Substitutions in a minibinder against a Mor transcription activator domain protein

The target is a Mor transcription activator domain-containing protein from Bacteroidota: MTENRKHILDRFQEHLNLSYGTYCERHGIPESLPGLITFLIDQGLIPPVAVKRYAVLKEFEELYPAQGNHKTRTVNTLADKFNIPERTIWGILKYREQKGKGKAGK

The starting binder has 87 residues: SEELRERYRSYLENLMKEKKISSEDSSFVIDLYDIYMDLMQMAKEAVESGVMTEDEEEIYEQVKGLSPELVFMTNVFIINFIDRLNQ

Predicted starting complex, target first:
Amino acid sequence: MTENRKHILDRFQEHLNLSYGTYCERHGIPESLPGLITFLIDQGLIPPVAVKRYAVLKEFEELYPAQGNHKTRTVNTLADKFNIPERTIWGILKYREQKGKGKAGK
Amino acid sequence: SEELRERYRSYLENLMKEKKISSEDSSFVIDLYDIYMDLMQMAKEAVESGVMTEDEEEIYEQVKGLSPELVFMTNVFIINFIDRLNQ
Repeated sequence: MTENRKHILDRFQEHLNLSYGTYCERHGIPESLPGLITFLIDQGLIPPVAVKRYAVLKEFEELYPAQGNHKTRTVNTLADKFNIPERTIWGILKYREQKGKGKAGK
Repeated sequence: SEELRERYRSYLENLMKEKKISSEDSSFVIDLYDIYMDLMQMAKEAVESGVMTEDEEEIYEQVKGLSPELVFMTNVFIINFIDRLNQ
């Protein structure tokens, strides 16, 4: 079981390296992290909603203190910036907060 | 799933100890991993509820082909790629 998983992982790594390397060579572009993320989205290995969620969470962490720790104001700004409903941003924040809090207490 | 996350964290800690990745690189891939798990759990809960909102349908459609193992393998690939770029 463990050895079968290692073999599958090694084959997966090998095929993705070859596939992305071939893509970059074919298009005459250097390999880069942003280019890899785009490639993995195109392969269906990174869902676009995950990228949106990551961006919202990271921008919130930066913007919240810069706006004087005003949560609602920060949410309003992010909703406007990403052109998505405030409800969706609140959902992203509350889900992470509740999940992190469920075992830690408080 | 918590066990898999801890194995991933241990893997990243070893790479940081060997100076193959930065703490920012490790944080990026851990945050991405946690988001994958959140989305997959949200999709599971939405299916179990029997009624999905438009947002939940989008999440479900985008994650239904993923599994914890595939996510793990994808994230290992990403961090190994970062390690290679830092060389």

The site is mostly helical. Binder helix 4 covers a hydrophobic stretch of the target that includes L9, F12, L16, L33, L36 and L40. Helix 2 lies across target A50, R53 and Y54 and reaches Y95 and K99, while helix 3 meets target P47, P48 and V49.

All structures and binding effects here are model predictions, and experiments might show something different. Each step alters the best design so far, called the reference, and is compared with it. Substituted positions always belong to the binder.

1. F to I at position 28 and Q to H at position 62 leave predicted binding essentially unchanged. The isoleucine only grazes target Y54, which the phenylalanine rested against. The histidine stays beside target P48 and V49 but loses the glutamine's hydrogen bond to the V49 backbone. Both losses appear tolerable, and the starting design remains the reference.

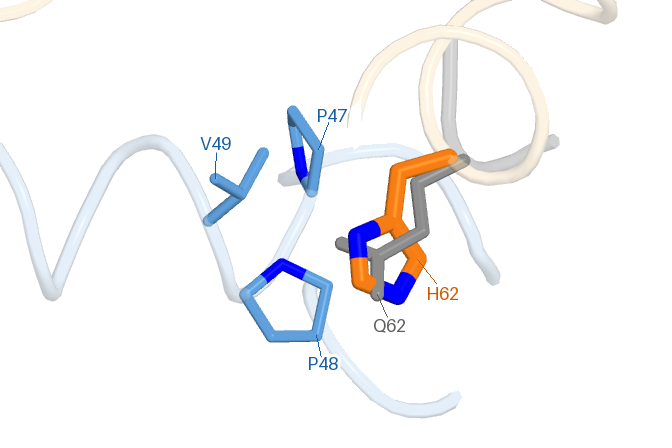
Q to H at position 62 beside target P47, P48 and V49, with the old side chain in gray, the new one in orange and target residues in blue. In every panel, a dashed line is a polar contact in that particular model; the description keeps to bonds found in a majority of the models.

2. With I to D at position 35 and R to D at position 84, the design ranks about level with the reference. Position 35 trades contact with target A50, R53, Y54 and L57 for a salt bridge to target R96. Position 84 gives up a hydrogen bond to target N17 and a salt bridge to E31. The new charge pair may offset these losses. Neither substitution is kept.

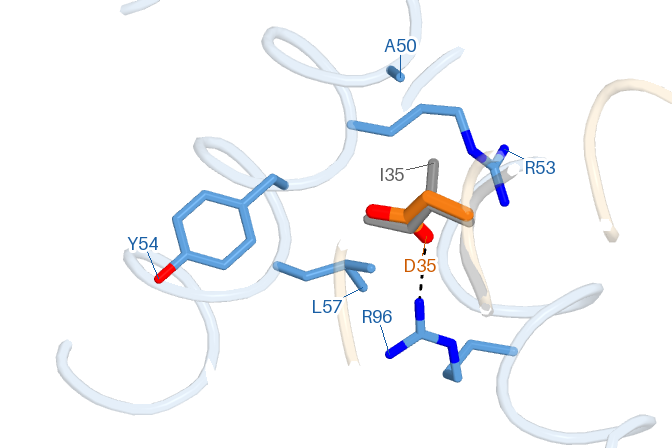
I to D at position 35, with target A50, R53, Y54, L57 and R96.

3. D to N at position 38 and L to F at position 39 bring a large predicted loss. The neutral asparagine forms a hydrogen bond to target R53 but loses the salt bridge to K99. The phenylalanine meets target V49, A50 and R53, as leucine did, yet neighboring binder residues lose contacts. Lost charge, crowding or both could be responsible, and the pair is discarded.

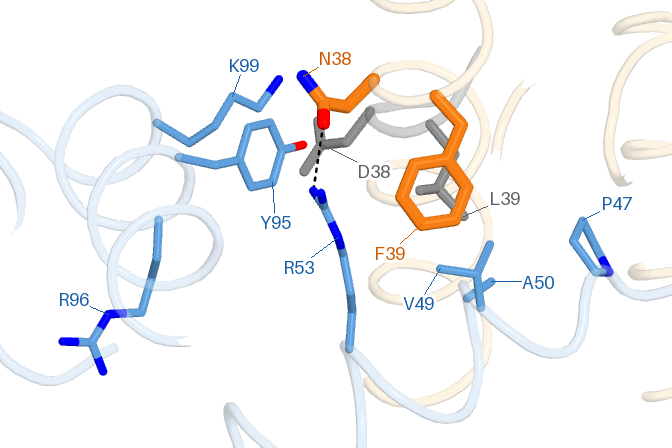
L to F at position 39 and D to N at position 38, with target V49, A50, R53, Y95 and K99.

4. L to W at position 39 and L to Y at position 85 make the design rank far worse. The tryptophan reaches target V49 and R53 but not A50, and the tyrosine only brushes target S32, where leucine sat closely. Binder D55 also loses its hydrogen bond to target T88. A second large loss with a ring at 39 suggests limited room there, though neither ring is tested alone. The reference stands.

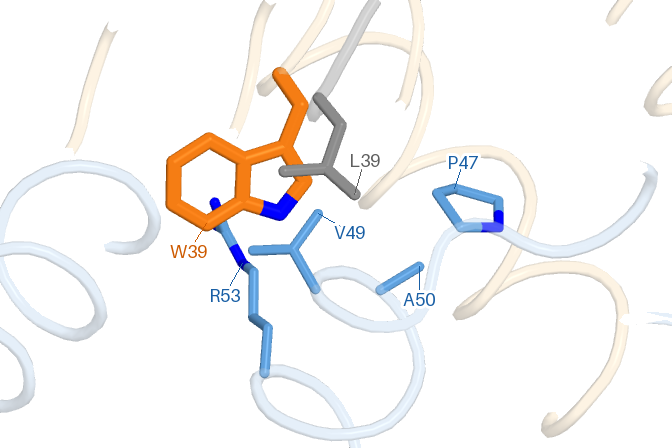
L to W at position 39, with target P47, V49, A50 and R53.

5. After I to N at position 35 and F to E at position 77, predicted binding is reduced. The asparagine forms hydrogen bonds to target R53 and the A50 backbone but leaves Y54 and L57. The glutamate gains a hydrogen bond to target Q13 while losing N17 and L36. The new bonds may not repay the lost nonpolar contact and the cost of placing a charge beside target L16. Both substitutions are dropped.

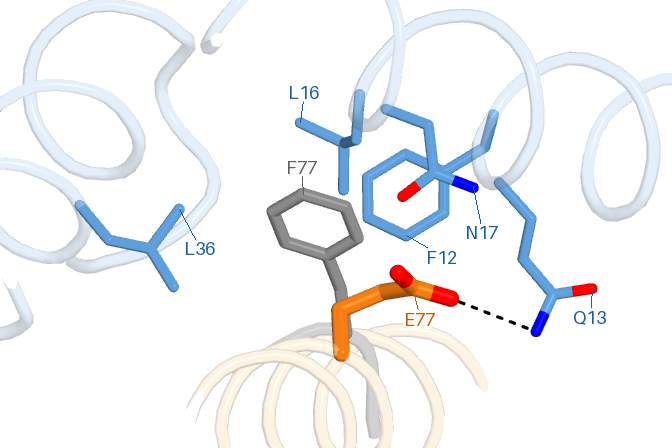
F to E at position 77, with target F12, Q13, L16, N17 and L36.

6. K to G at position 20 and L to A at position 39 produce no clear predicted change. Position 20 is in a loop and has no lasting target contact in either form. The alanine gives up the leucine's contacts with target V49, A50 and R53, while binder I59 now meets V49. A large side chain therefore seems unnecessary at 39. The reference stays the same.

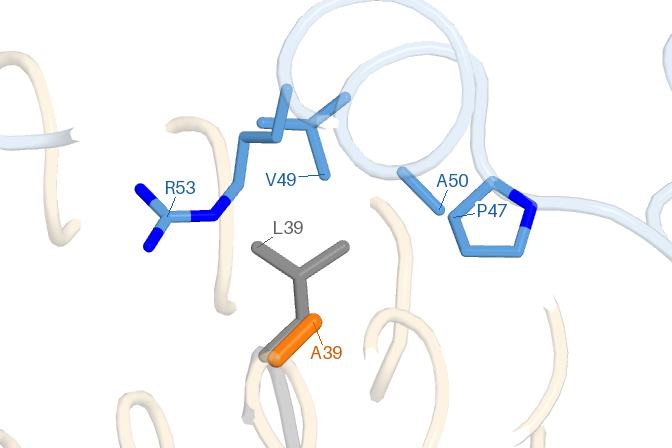
L to A at position 39, with target P47, V49, A50 and R53.

7. I to K at position 35 and F to E at position 81 cause a large predicted loss. The variant cannot be placed reliably on the target, so its contacts are unknown. In the reference, F81 nestles among target Y20, E31, S32, L33 and L36. A glutamate there would remove the ring and bring a like charge toward E31, while a lysine at 35 could repel target R53. Either might explain the result, and neither is kept.

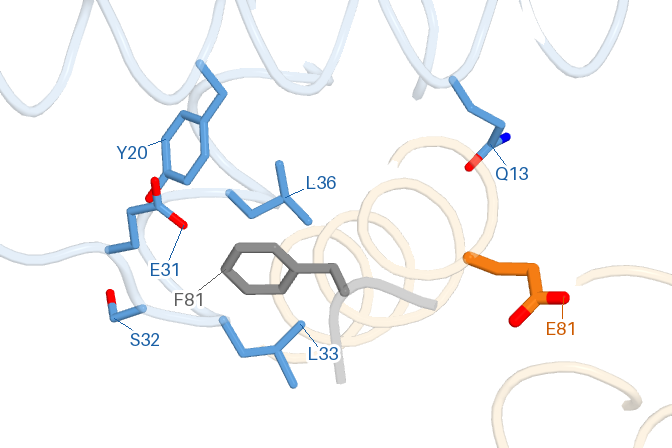
F to E at position 81, laid onto the earlier design's pose, with target Y20, E31, S32, L33 and L36.

8. With T to Y at position 74 and I to R at position 78, the design ranks far worse. Its position on the target is again uncertain. The original threonine lightly contacts target F12, L40 and L45, and the isoleucine rests on L40. A bulky ring and a long charged side chain plausibly fit poorly on this hydrophobic surface. The pair is set aside.

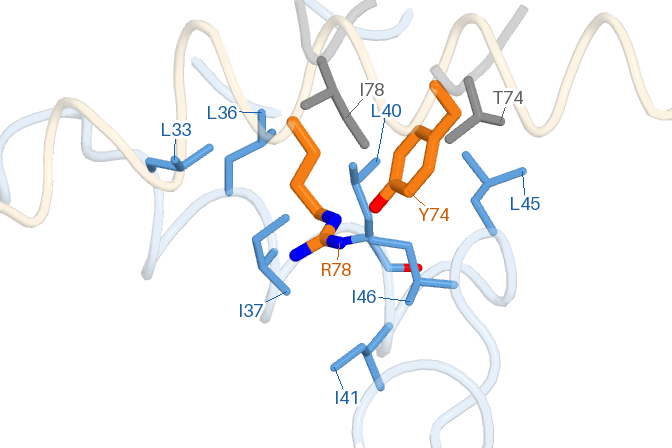
I to R at position 78 and T to Y at position 74, laid onto the earlier design's pose, with target L36, I37, L40 and L45.

9. I to A at position 35 and L to N at position 39 improve predicted binding. Despite its small size, the alanine still meets target A50, R53 and Y54, losing only L57. The asparagine stays against target V49 and adds hydrogen bonds to its backbone and to R53. Less bulk and a polar amide may let helix 2 seat better, although the two effects cannot be separated. This design becomes the reference.

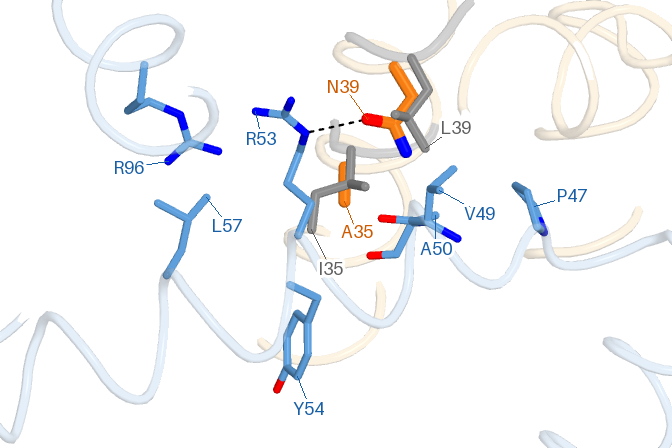
I to A at position 35 and L to N at position 39, with target V49, A50, R53, Y54 and L57.

10. Following F to E at position 28 and Y to F at position 36, predicted binding is greatly reduced. The glutamate hardly reaches target Y54. At 36, removing the hydroxyl ends a hydrogen bond to the target L45 backbone, and contact with P47 disappears. Binder A35 and N39 also lose their hold on target R53, suggesting that helix 2 shifts. Isoleucine was tolerated at 28, so the charge there may contribute. Neither substitution is carried forward.

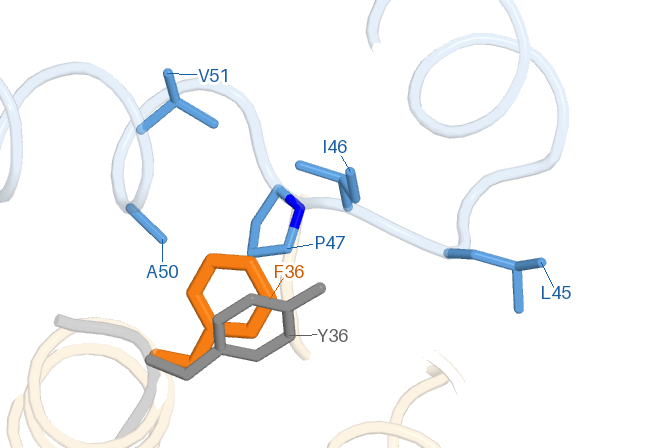
Y to F at position 36, with target L45, I46, P47 and A50.

11. R to Y at position 5 and Y to M at position 36 give a predicted gain. The arginine had no lasting target contact, whereas the new tyrosine forms a hydrogen bond to target K99. The flexible methionine keeps target I46, P47 and A50 covered without the bond to L45, so that bond alone is unlikely to explain step 10. Elsewhere, binder R7 no longer lies near the like-charged target R5, though binder N39 loses its bonds to target V49 and R53. The substitutions share the credit, and both enter the reference.

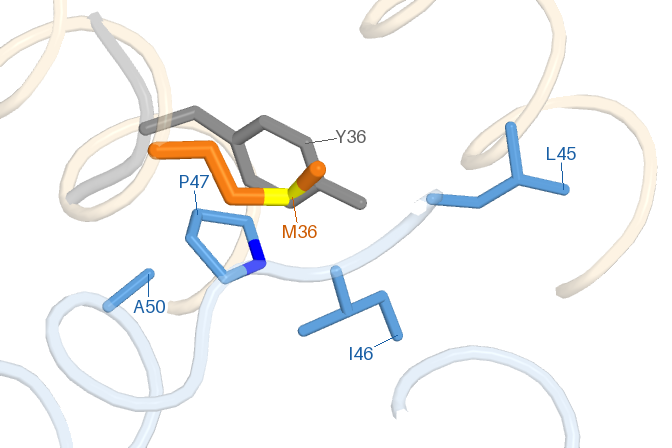
Y to M at position 36, with target L45, I46, P47 and A50.

12. Q to E at position 41 and M to I at position 42 leave the ranking much as it was. Like the glutamine, the glutamate only skims target Y95, and it approaches K99 without forming a salt bridge. The isoleucine takes over the methionine's contact with Y95. These similar contacts fit the outcome, and the reference is retained.

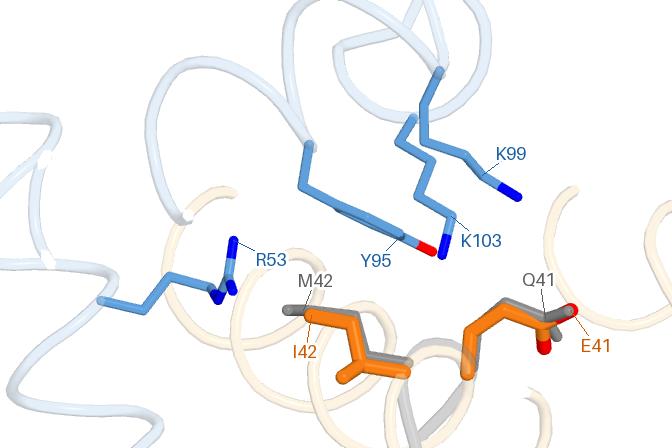
M to I at position 42 and Q to E at position 41, with target R53, Y95 and K99.

13. With S to P at position 22 and M to I at position 42, predicted binding is unchanged. Neither residue at loop position 22 engages the target, and the isoleucine again rests on target Y95. Binder E6 gains a salt bridge to target K103 while binder D38 loses one to R53, perhaps an even exchange. The pair is not adopted.

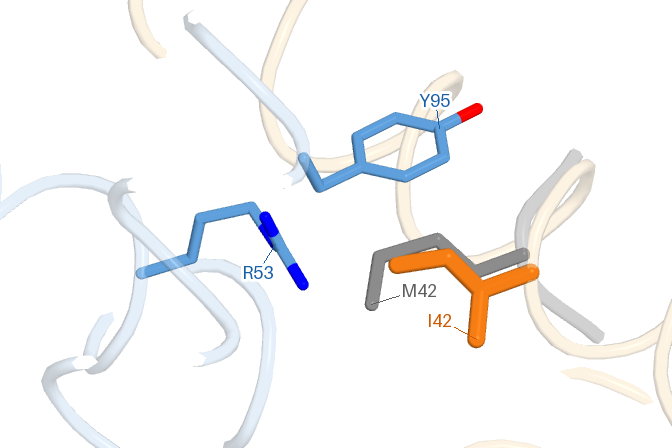
M to I at position 42, with target R53 and Y95.

14. M to I at position 42 and F to H at position 77 yield neither a predicted gain nor a loss. Position 42 still meets target Y95. The histidine preserves the phenylalanine's contacts with target Q13, L16, N17 and L36 and adds a hydrogen bond to Q13. Glutamate made a bond to Q13 too, in step 5, so filling the site with a ring may matter more than the bond. The reference stands.

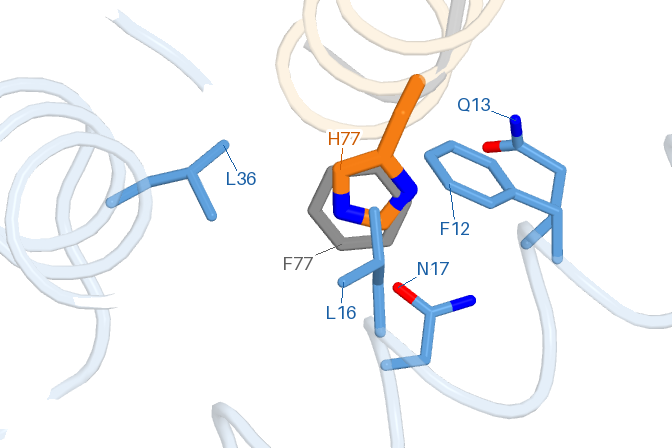
F to H at position 77, with target F12, Q13, L16, N17 and L36.

15. After Q to E at position 41 and L to E at position 70, the design ranks alongside the reference. This time the glutamate at 41 forms a hydrogen bond to target Y95 and a salt bridge to K99. At 70, the leucine's close contact with target F12 and L45 dwindles to a light touch on F12. The two effects may cancel, and neither substitution is kept.

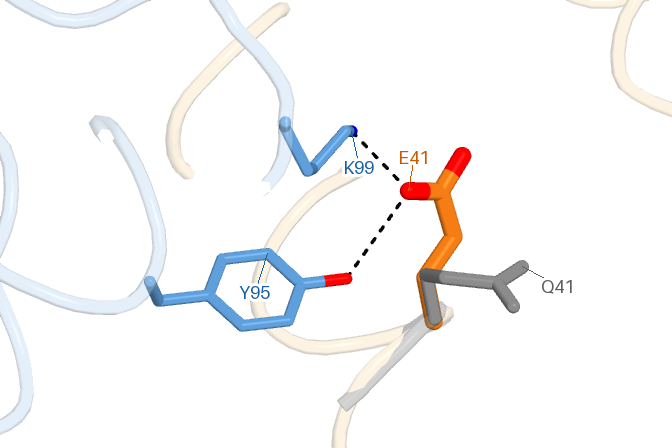
Q to E at position 41, with target Y95 and K99.

16. E to Q at position 6 and M to I at position 42 make no appreciable difference to predicted binding. Position 6 goes from no lasting contact to a faint one with target K103, and position 42 stays against target Y95. Binder D38 loses its salt bridge to target R53, but binder N39 regains a hydrogen bond to it, which may compensate. The reference is unaltered.

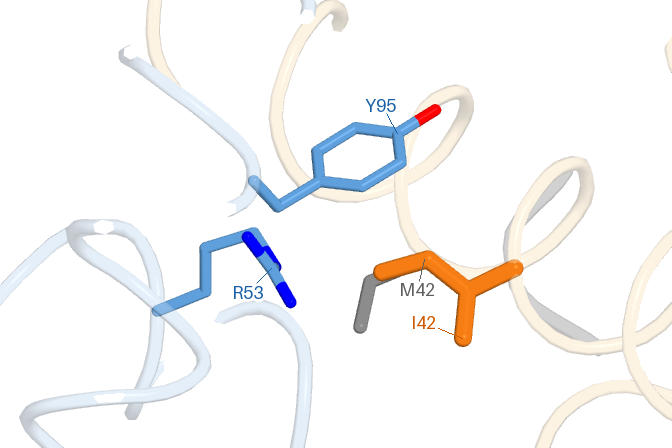
M to I at position 42, shown beside target R53 and Y95.

17. With M to I at position 42 and E to P at position 54, predicted binding holds steady. The isoleucine keeps contact with target Y95, while the proline removes a salt bridge to target R87. That charge pair apparently contributes little, and the substitutions are not retained.

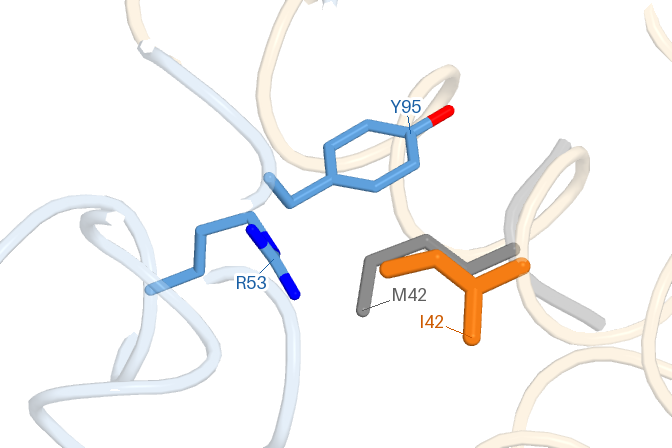
M to I at position 42, with target R53 and Y95 nearby.

The best design is the reference from step 11, which carries Y5, A35, M36 and N39. It ranks far better than the start, and its interface is predicted with confidence: SEELYERYRSYLENLMKEKKISSEDSSFVIDLYDAMMDNMQMAKEAVESGVMTEDEEEIYEQVKGLSPELVFMTNVFIINFIDRLNQ

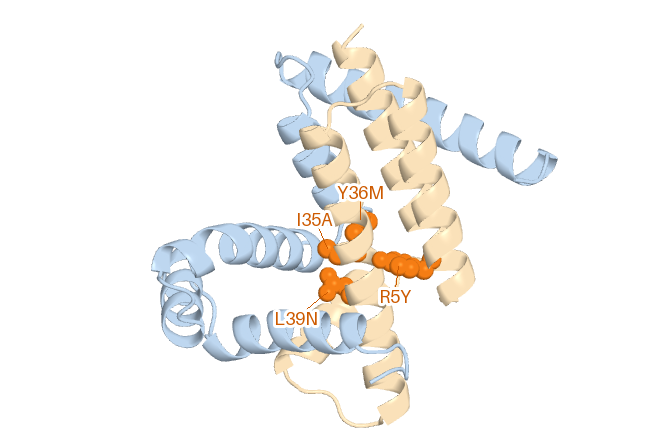
The final complex, with the target in pale blue, the binder in pale orange and side chains that differ from the start as orange spheres.

The predictions favor a binder that covers the target's hydrophobic stretch with helix 4. Binder M73, I78 and F81 supply nonpolar side chains against target L9, F12, L33, L36 and L40, and a ring at 77, either phenylalanine or histidine, suits the space by target L16. Charges at 77, 78 or 81 and a bulky ring at 74 all accompany predicted losses.

On helix 2, the favored combination is a small residue at 35, a compact hydrogen-bonding amide at 39 and methionine at 36 against target I46, P47 and A50. Position 28 appears to want a hydrophobic side chain near target Y54, and 42 accepts methionine or isoleucine against target Y95. An acid at 38 complements target R53 and K99, and tyrosine at 5, on helix 1, also reaches K99.

The predictions argue against aromatic rings at 39, lysine at 35, removing the charge at 38, and glutamate at 28 combined with phenylalanine at 36. Because every substitution is tested with a partner, these preferences are inferences from pairs.